Mutating a nanobody against an EthD family reductase

The target is an EthD family reductase from Spongiibacter, possibly a single domain of it: MIKVSISYFRSDDGCFDHDYYLSTHIPMVKEVLGDVCVRCEIDKGMFGAKSEQQAEVVAAVQLYVTSVDDFNEKFSVAQKAIIRDIKNYTNIMPSMQFSEVVSL

The starting binder is a nanobody (VHH) of 126 residues: QVQLQESGGGLVQAGGSLRLSCAASGGTVGRYPMAWFRQAPGKAREFAAGIYPNNFATDYEDSVKGRFTISRDNAKNTMYLQMNSLKPEDTAVYYCAARNTKEILEDFRESDFDYWGKGTQVTVSS

This is the structural model for those sequences.
Amino acid sequence: MIKVSISYFRSDDGCFDHDYYLSTHIPMVKEVLGDVCVRCEIDKGMFGAKSEQQAEVVAAVQLYVTSVDDFNEKFSVAQKAIIRDIKNYTNIMPSMQFSEVVSL
Amino acid sequence: QVQLQESGGGLVQAGGSLRLSCAASGGTVGRYPMAWFRQAPGKAREFAAGIYPNNFATDYEDSVKGRFTISRDNAKNTMYLQMNSLKPEDTAVYYCAARNTKEILEDFRESDFDYWGKGTQVTVSS
């Protein structure tokens, strides 16, 4: 199982509309991926290791996908639409990482 | 103030490869959009390849897609353009460009870029 982690890191001037991300942006991303996306988890940052510390990751999504190639095929076709929508919910440019899920 | 310097241009036969470099100084550019533009003789400067902030995504002009690869090494503050399967039509002066803001850039239009290199000549012989 391959996981695509997309994270938005806290910045001084950063803002993030969690409602739009959840209700509009992520549904669009799931539509683009179709059957390639097996599972989707959306995170809203709470705080750091201690509750008085701000979260370093403001928001994140974990997309569980069939393969790296399958994800890239879908993403490459729609990346302009996905990127164009970002300004509707944040001024934070995301970071993306692929991971292999190694469960016990 | 960011300064950009291209290198790696030259003369190559069709089917060959070149790797262009764009070294940035006077500021860190890894969190900003960067792009390669090219200008063929007698033509307007056109977009060739772009890289979004955080290396989140890349974009290419259709005529170079699959042959050119843009990348960025943030530790070296340097952007690259790997050009494979070169054609005579790729002959141009190649310019690197950077935008001086973190604002989300939807497209890689020439007017959106603040800093430009002097350009490096790429000549592809038949």

Residues are numbered sequentially along each chain, without an antibody numbering scheme. All structures and outcomes here are model predictions, and none comes from an experiment.

The site combines a helical stretch of the target, from Phe75 to Lys87, with the loop and strand from Asn91 to Met96. The nanobody's CDR2 covers a hydrophobic patch there: Tyr52, Pro53 and Phe56 all meet the target's Met93, Ala57 lies against Phe75, and Asn54 hydrogen-bonds to the backbone of Met93 and Pro94. From CDR3, Ile104 reaches Ile86, Asn91 and Met93. The binder's acidic Asp59, Glu106 and Asp107 pair with the target's basic Lys80, Arg84 and Lys87. Each variant is made from, and compared with, the working design, meaning the best one so far.

Ile104Tyr, in CDR3, is predicted to impair binding. Tyrosine keeps isoleucine's contacts with the target's Ile86, Asn91 and Met93, and adds Lys87 and a backbone hydrogen bond to Asn91. However, the binder's Asn54 loses its hydrogen bonds, and its Glu103 comes near the like-charged Asp13 of the target. The ring seems to fit at its neighbours' expense.

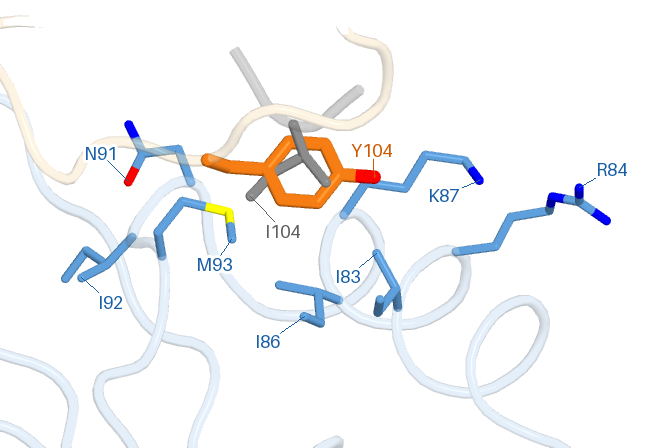
Ile104Tyr, with the old side chain in gray, the new one in orange and target residues, including Ile86, Asn91 and Met93, in blue. Here and below, any dashes link polar atoms that lie close in one sampled model; only those that persist from model to model count as bonds in the text.

With Tyr52Val, in CDR2, predicted binding is much weaker. Tyrosine rests against the target's Ile83 and Met93, whereas the valine variant cannot be placed reliably on the target. A short, branched side chain probably cannot cover the same surface.

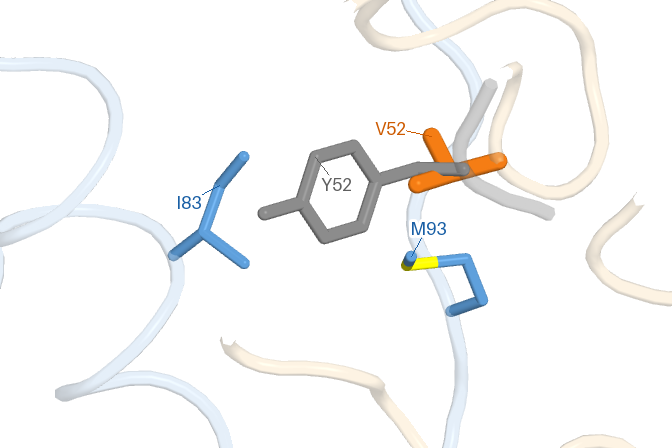
Tyr52Val beside the target's Ile83 and Met93.

Phe56Leu, also in CDR2, is predicted to destabilize the complex. Phenylalanine spans the target's Phe75, Ile83, Met93, Pro94 and Met96, while leucine fails to reach Phe75 and Ile83. The binder's Tyr52 also loses Met93, and Asn54 loses its bond to that residue. Hydrophobicity alone appears insufficient without the breadth of the ring.

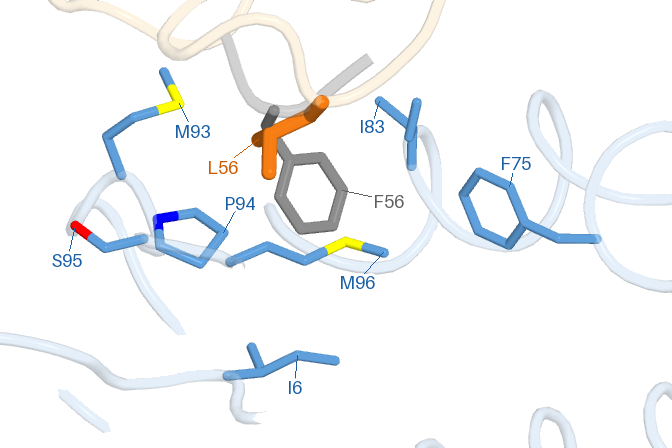
Phe56Leu among the target's Phe75, Ile83, Met93, Pro94 and Met96.

Ile104Leu is inferior by the score. Leucine retains the target's Ile86 and Met93 but trades Asn91 for Lys87. The binder's Asn54 again loses its hydrogen bonds, and Phe56 comes away from Met93. Since the two side chains are isomers, shape is the likely cause.

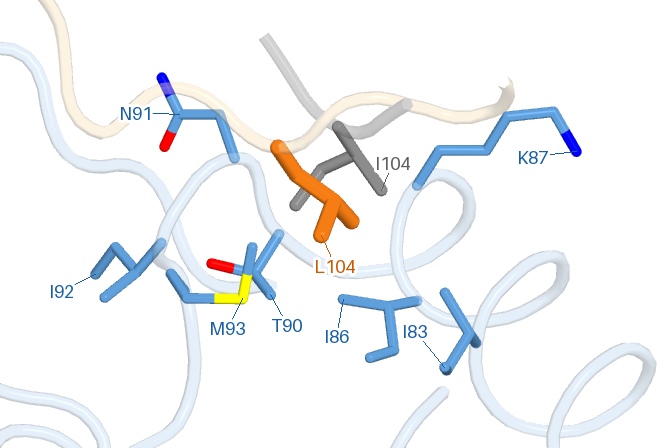
Ile104Leu near the target's Ile86, Lys87, Asn91 and Met93.

Pro33Ala, in CDR1, is predicted to improve binding. Neither residue makes a lasting contact with the target, so the contacts do not explain the gain. Replacing proline frees the backbone and might let the loops settle differently. The working design now carries Ala33.

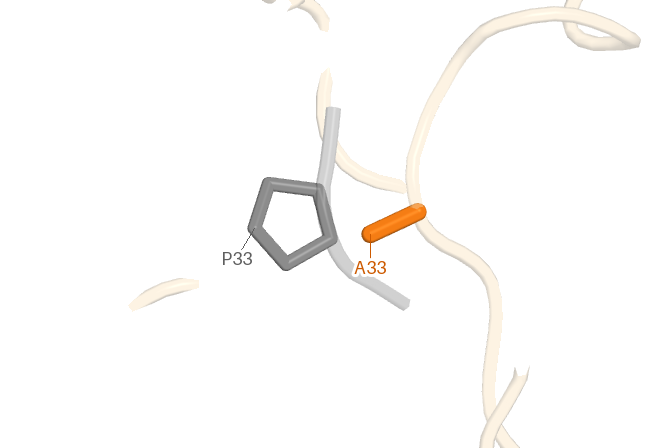
Pro33Ala, with no target residue near enough to draw.

Tyr52Ile is predicted to impair binding severely. Tyrosine's contacts with the target's Ile83 and Met93 give way to an uncertain binding mode, as with valine. A somewhat larger aliphatic group is apparently still no substitute for the ring.

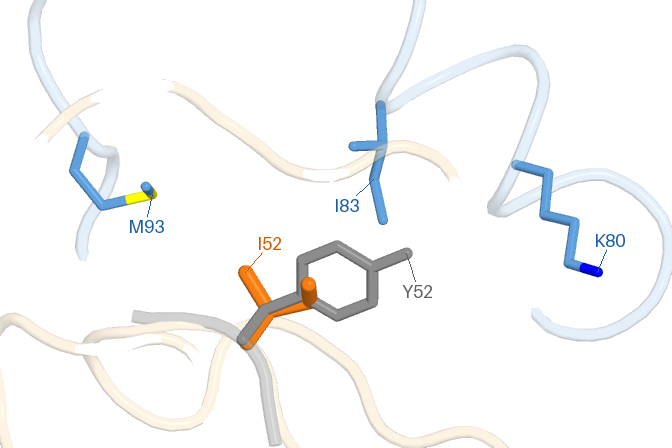
Tyr52Ile near the target's Lys80, Ile83 and Met93.

For Ala57Ile, in CDR2, predicted binding is weaker. In the working design, alanine only grazes the target's Phe75, Gln79 and Ile83, and isoleucine presses against them all. The binder's Glu106 gains contacts, but Phe56 loses Phe75, Ile83 and Met93. The added bulk seems to crowd the interface, even as it makes contacts of its own.

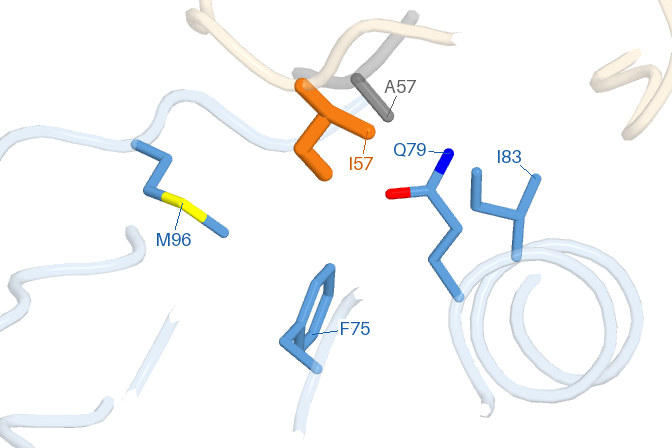
Ala57Ile facing the target's Phe75, Gln79 and Ile83.

Arg31Thr, in CDR1, is superior by the score. Neither side chain holds a steady contact with the target. Removing a positive charge might suit a site rich in lysine and arginine, but the contacts offer no evidence for this. Thr31 joins Ala33 in the working design.

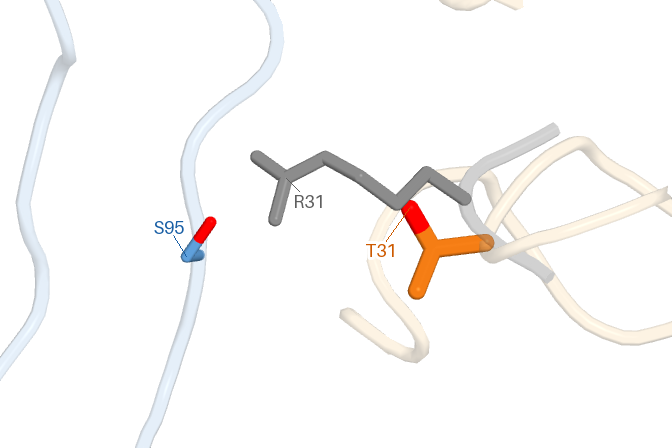
Arg31Thr with the target's Ser95.

Ile104Thr is predicted to destabilize the complex greatly. Isoleucine here lies against the target's Ile86, Asn91, Ile92 and Met93, while threonine merely brushes Ile83, Ile86 and Met93. The binder's Tyr52 and Asn54 lose their hold on Met93, and a new salt bridge from its Lys102 to the target's Asp13 does not compensate. Threonine branches like isoleucine but is probably too small and polar.

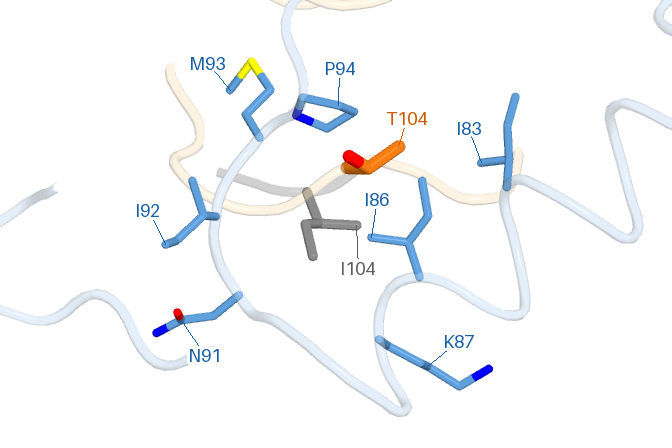
Ile104Thr near the target's Ile83, Ile86, Asn91, Ile92 and Met93.

Ala57Val is predicted to impair binding. Valine keeps alanine's contact with the target's Phe75 and adds Gln79, but the binder's Phe56 loses Phe75. Even a modest enlargement seems to be more than this position accommodates.

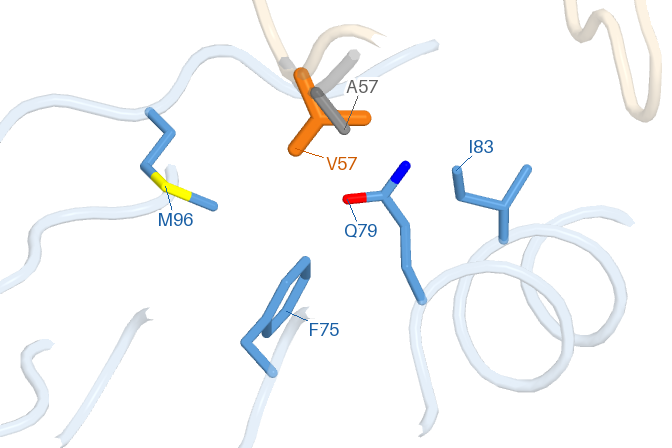
Ala57Val beside the target's Phe75 and Gln79.

With Asp114Ala, in CDR3, predicted binding is stronger. The position has no steady target contact before or after, yet its loop's contacts shift. The binder's Glu106 gains contact with Ile83 and a salt bridge to Arg84, while it stops packing against Lys87. Asp107 loses its bridge to Arg84, and Ile104 loses Ile92. This mixed exchange suggests an indirect effect without clearly explaining the gain. Ala114 is carried forward with Thr31 and Ala33.

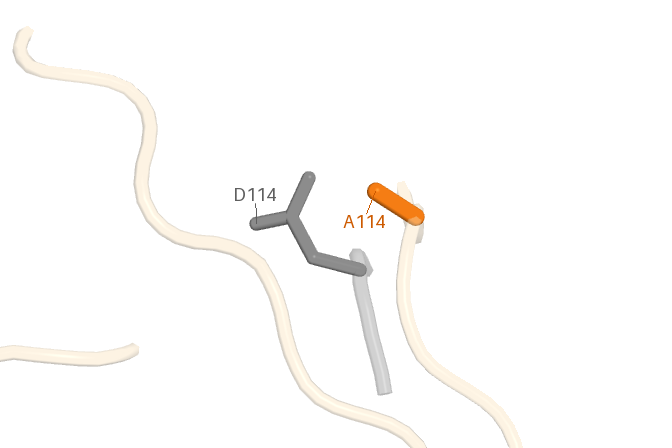
Asp114Ala, with no target residue in drawing range.

Ala57Leu is far inferior by the score. Leucine sits against the target's Phe75 and Ile83, which alanine only skims, and the binder's Glu106 loses its salt bridge to Lys87. These changes hardly explain so large a drop, but all three larger residues fare worse than alanine, which suggests limited room.

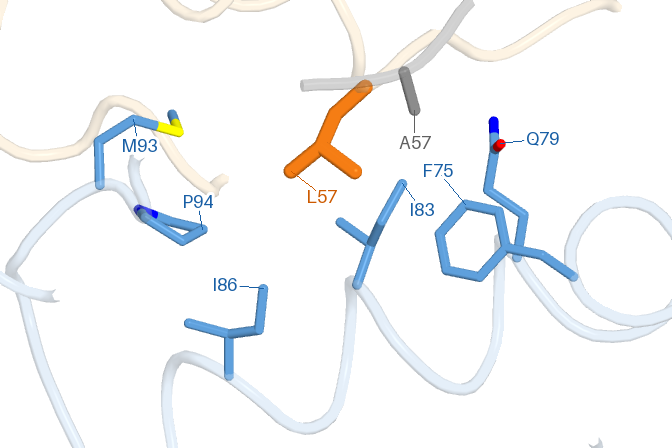
Ala57Leu near the target's Phe75, Gln79 and Ile83.

For Phe56Asn, predicted binding is much weaker. Phenylalanine covers the patch from the target's Phe75 to Met96, and with asparagine no dependable arrangement of the complex emerges. Leucine preserves part of that nonpolar cover, whereas a small polar amide probably supplies very little.

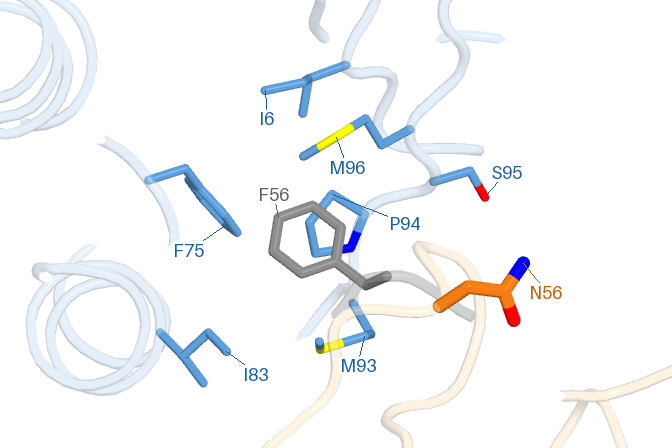
Phe56Asn, laid onto the earlier design's pose, with the target's Phe75, Ile83, Met93, Pro94 and Met96.

Leu105Lys, in CDR3, leaves predicted binding essentially unchanged. Both side chains make only glancing contact with the target's Ile83, which may be why a charge is tolerated. The working design keeps Leu105.

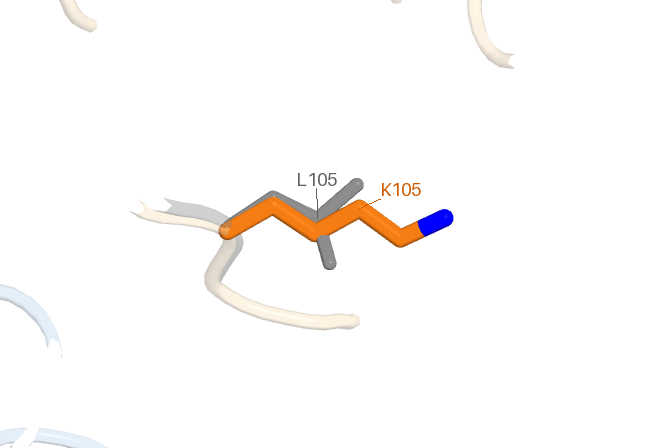
Leu105Lys, with no target residue close enough to show.

Ile104Leu, now made in the design carrying Arg31Thr/Pro33Ala/Asp114Ala, is predicted to impair binding severely. Leucine keeps the target's Ile86 and Met93 but exchanges Asn91 for Ile83. The binder's Tyr52, Asn54 and Phe56 all lose their interactions with Met93. Every replacement at 104 costs Asn54 its bond to Met93, so isoleucine may help keep CDR2 seated.

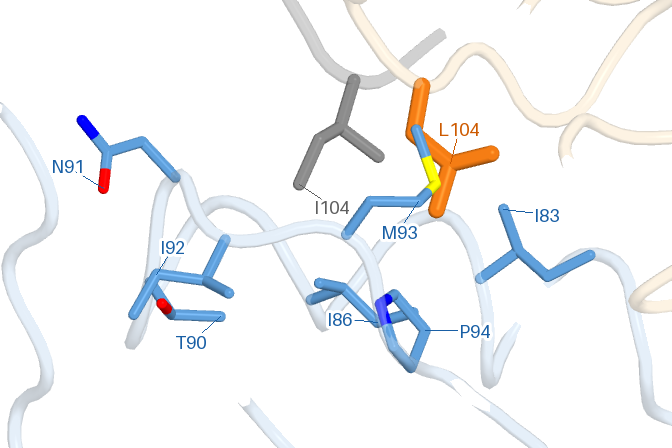
Ile104Leu with the target's Ile83, Ile86, Asn91 and Met93.

Tyr52Asp is predicted to destabilize the complex greatly. The ring that lies on the target's Ile83 and Met93 is gone, and the binder's placement becomes uncertain. Although the wider site is basic, a short carboxylate is presumably a poor partner for these nonpolar residues.

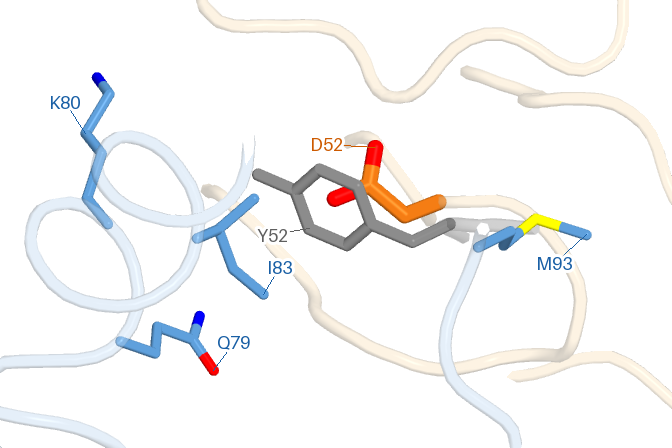
Tyr52Asp near the target's Lys80, Ile83 and Met93.

Tyr52Trp is about level with the working design by the score. Tryptophan keeps tyrosine's contacts with the target's Ile83 and Met93, though the binder's Glu106 loses its bridge to Lys87. Set against valine, isoleucine and aspartate, this suggests that a broad aromatic face is what matters. Tyr52 stays.

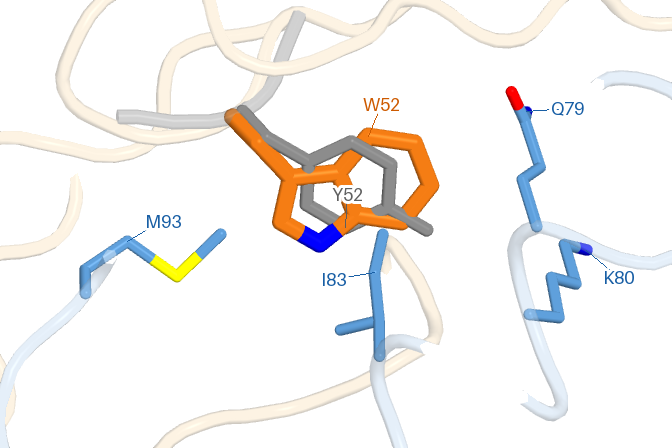
Tyr52Trp beside the target's Ile83 and Met93.

The best design overall is Arg31Thr/Pro33Ala/Asp114Ala, which is far superior to the start by the score and has a confidently predicted interface: QVQLQESGGGLVQAGGSLRLSCAASGGTVGTYAMAWFRQAPGKAREFAAGIYPNNFATDYEDSVKGRFTISRDNAKNTMYLQMNSLKPEDTAVYYCAARNTKEILEDFRESDFAYWGKGTQVTVSS

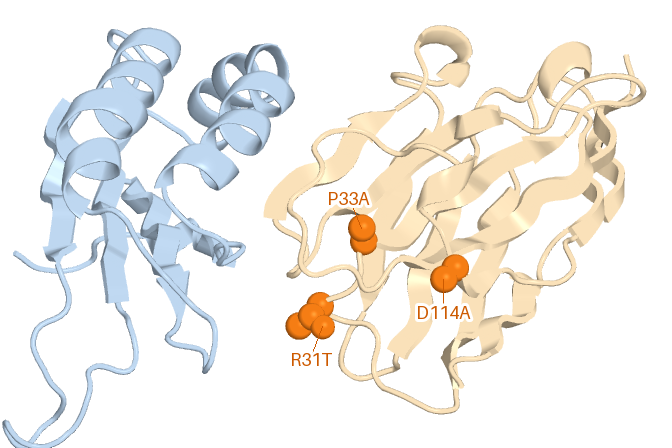
The whole final complex, with the target in pale blue, the binder in pale orange and the side chains changed by Arg31Thr/Pro33Ala/Asp114Ala as orange spheres.

For this target, the predictions favor a close fit around Met93 and Ile83. The binder needs an aromatic residue at 52, either tyrosine or tryptophan, along with phenylalanine at 56 and isoleucine at 104. Small alanine is preferred at 57, while 105 accepts leucine or lysine.

Polar contacts surround this core in the final model. The binder's Asn54 bonds to the backbone of Met93 and Pro94, and Thr58 bonds through its own backbone to Gln79. Asp59 and Asp107 pair with the target's Lys80, Glu106 with Arg84 and Lys87, and Lys102 with Asp13. None of these binder residues is mutated here, so their individual importance is untested.

The predictions argue against nonaromatic residues at 52, smaller ones at 56, added bulk at 57 and even a conservative swap at 104. They favor preserving that core and exploring loop positions such as 31, 33 and 114, which make no steady target contact yet supply all the predicted gains.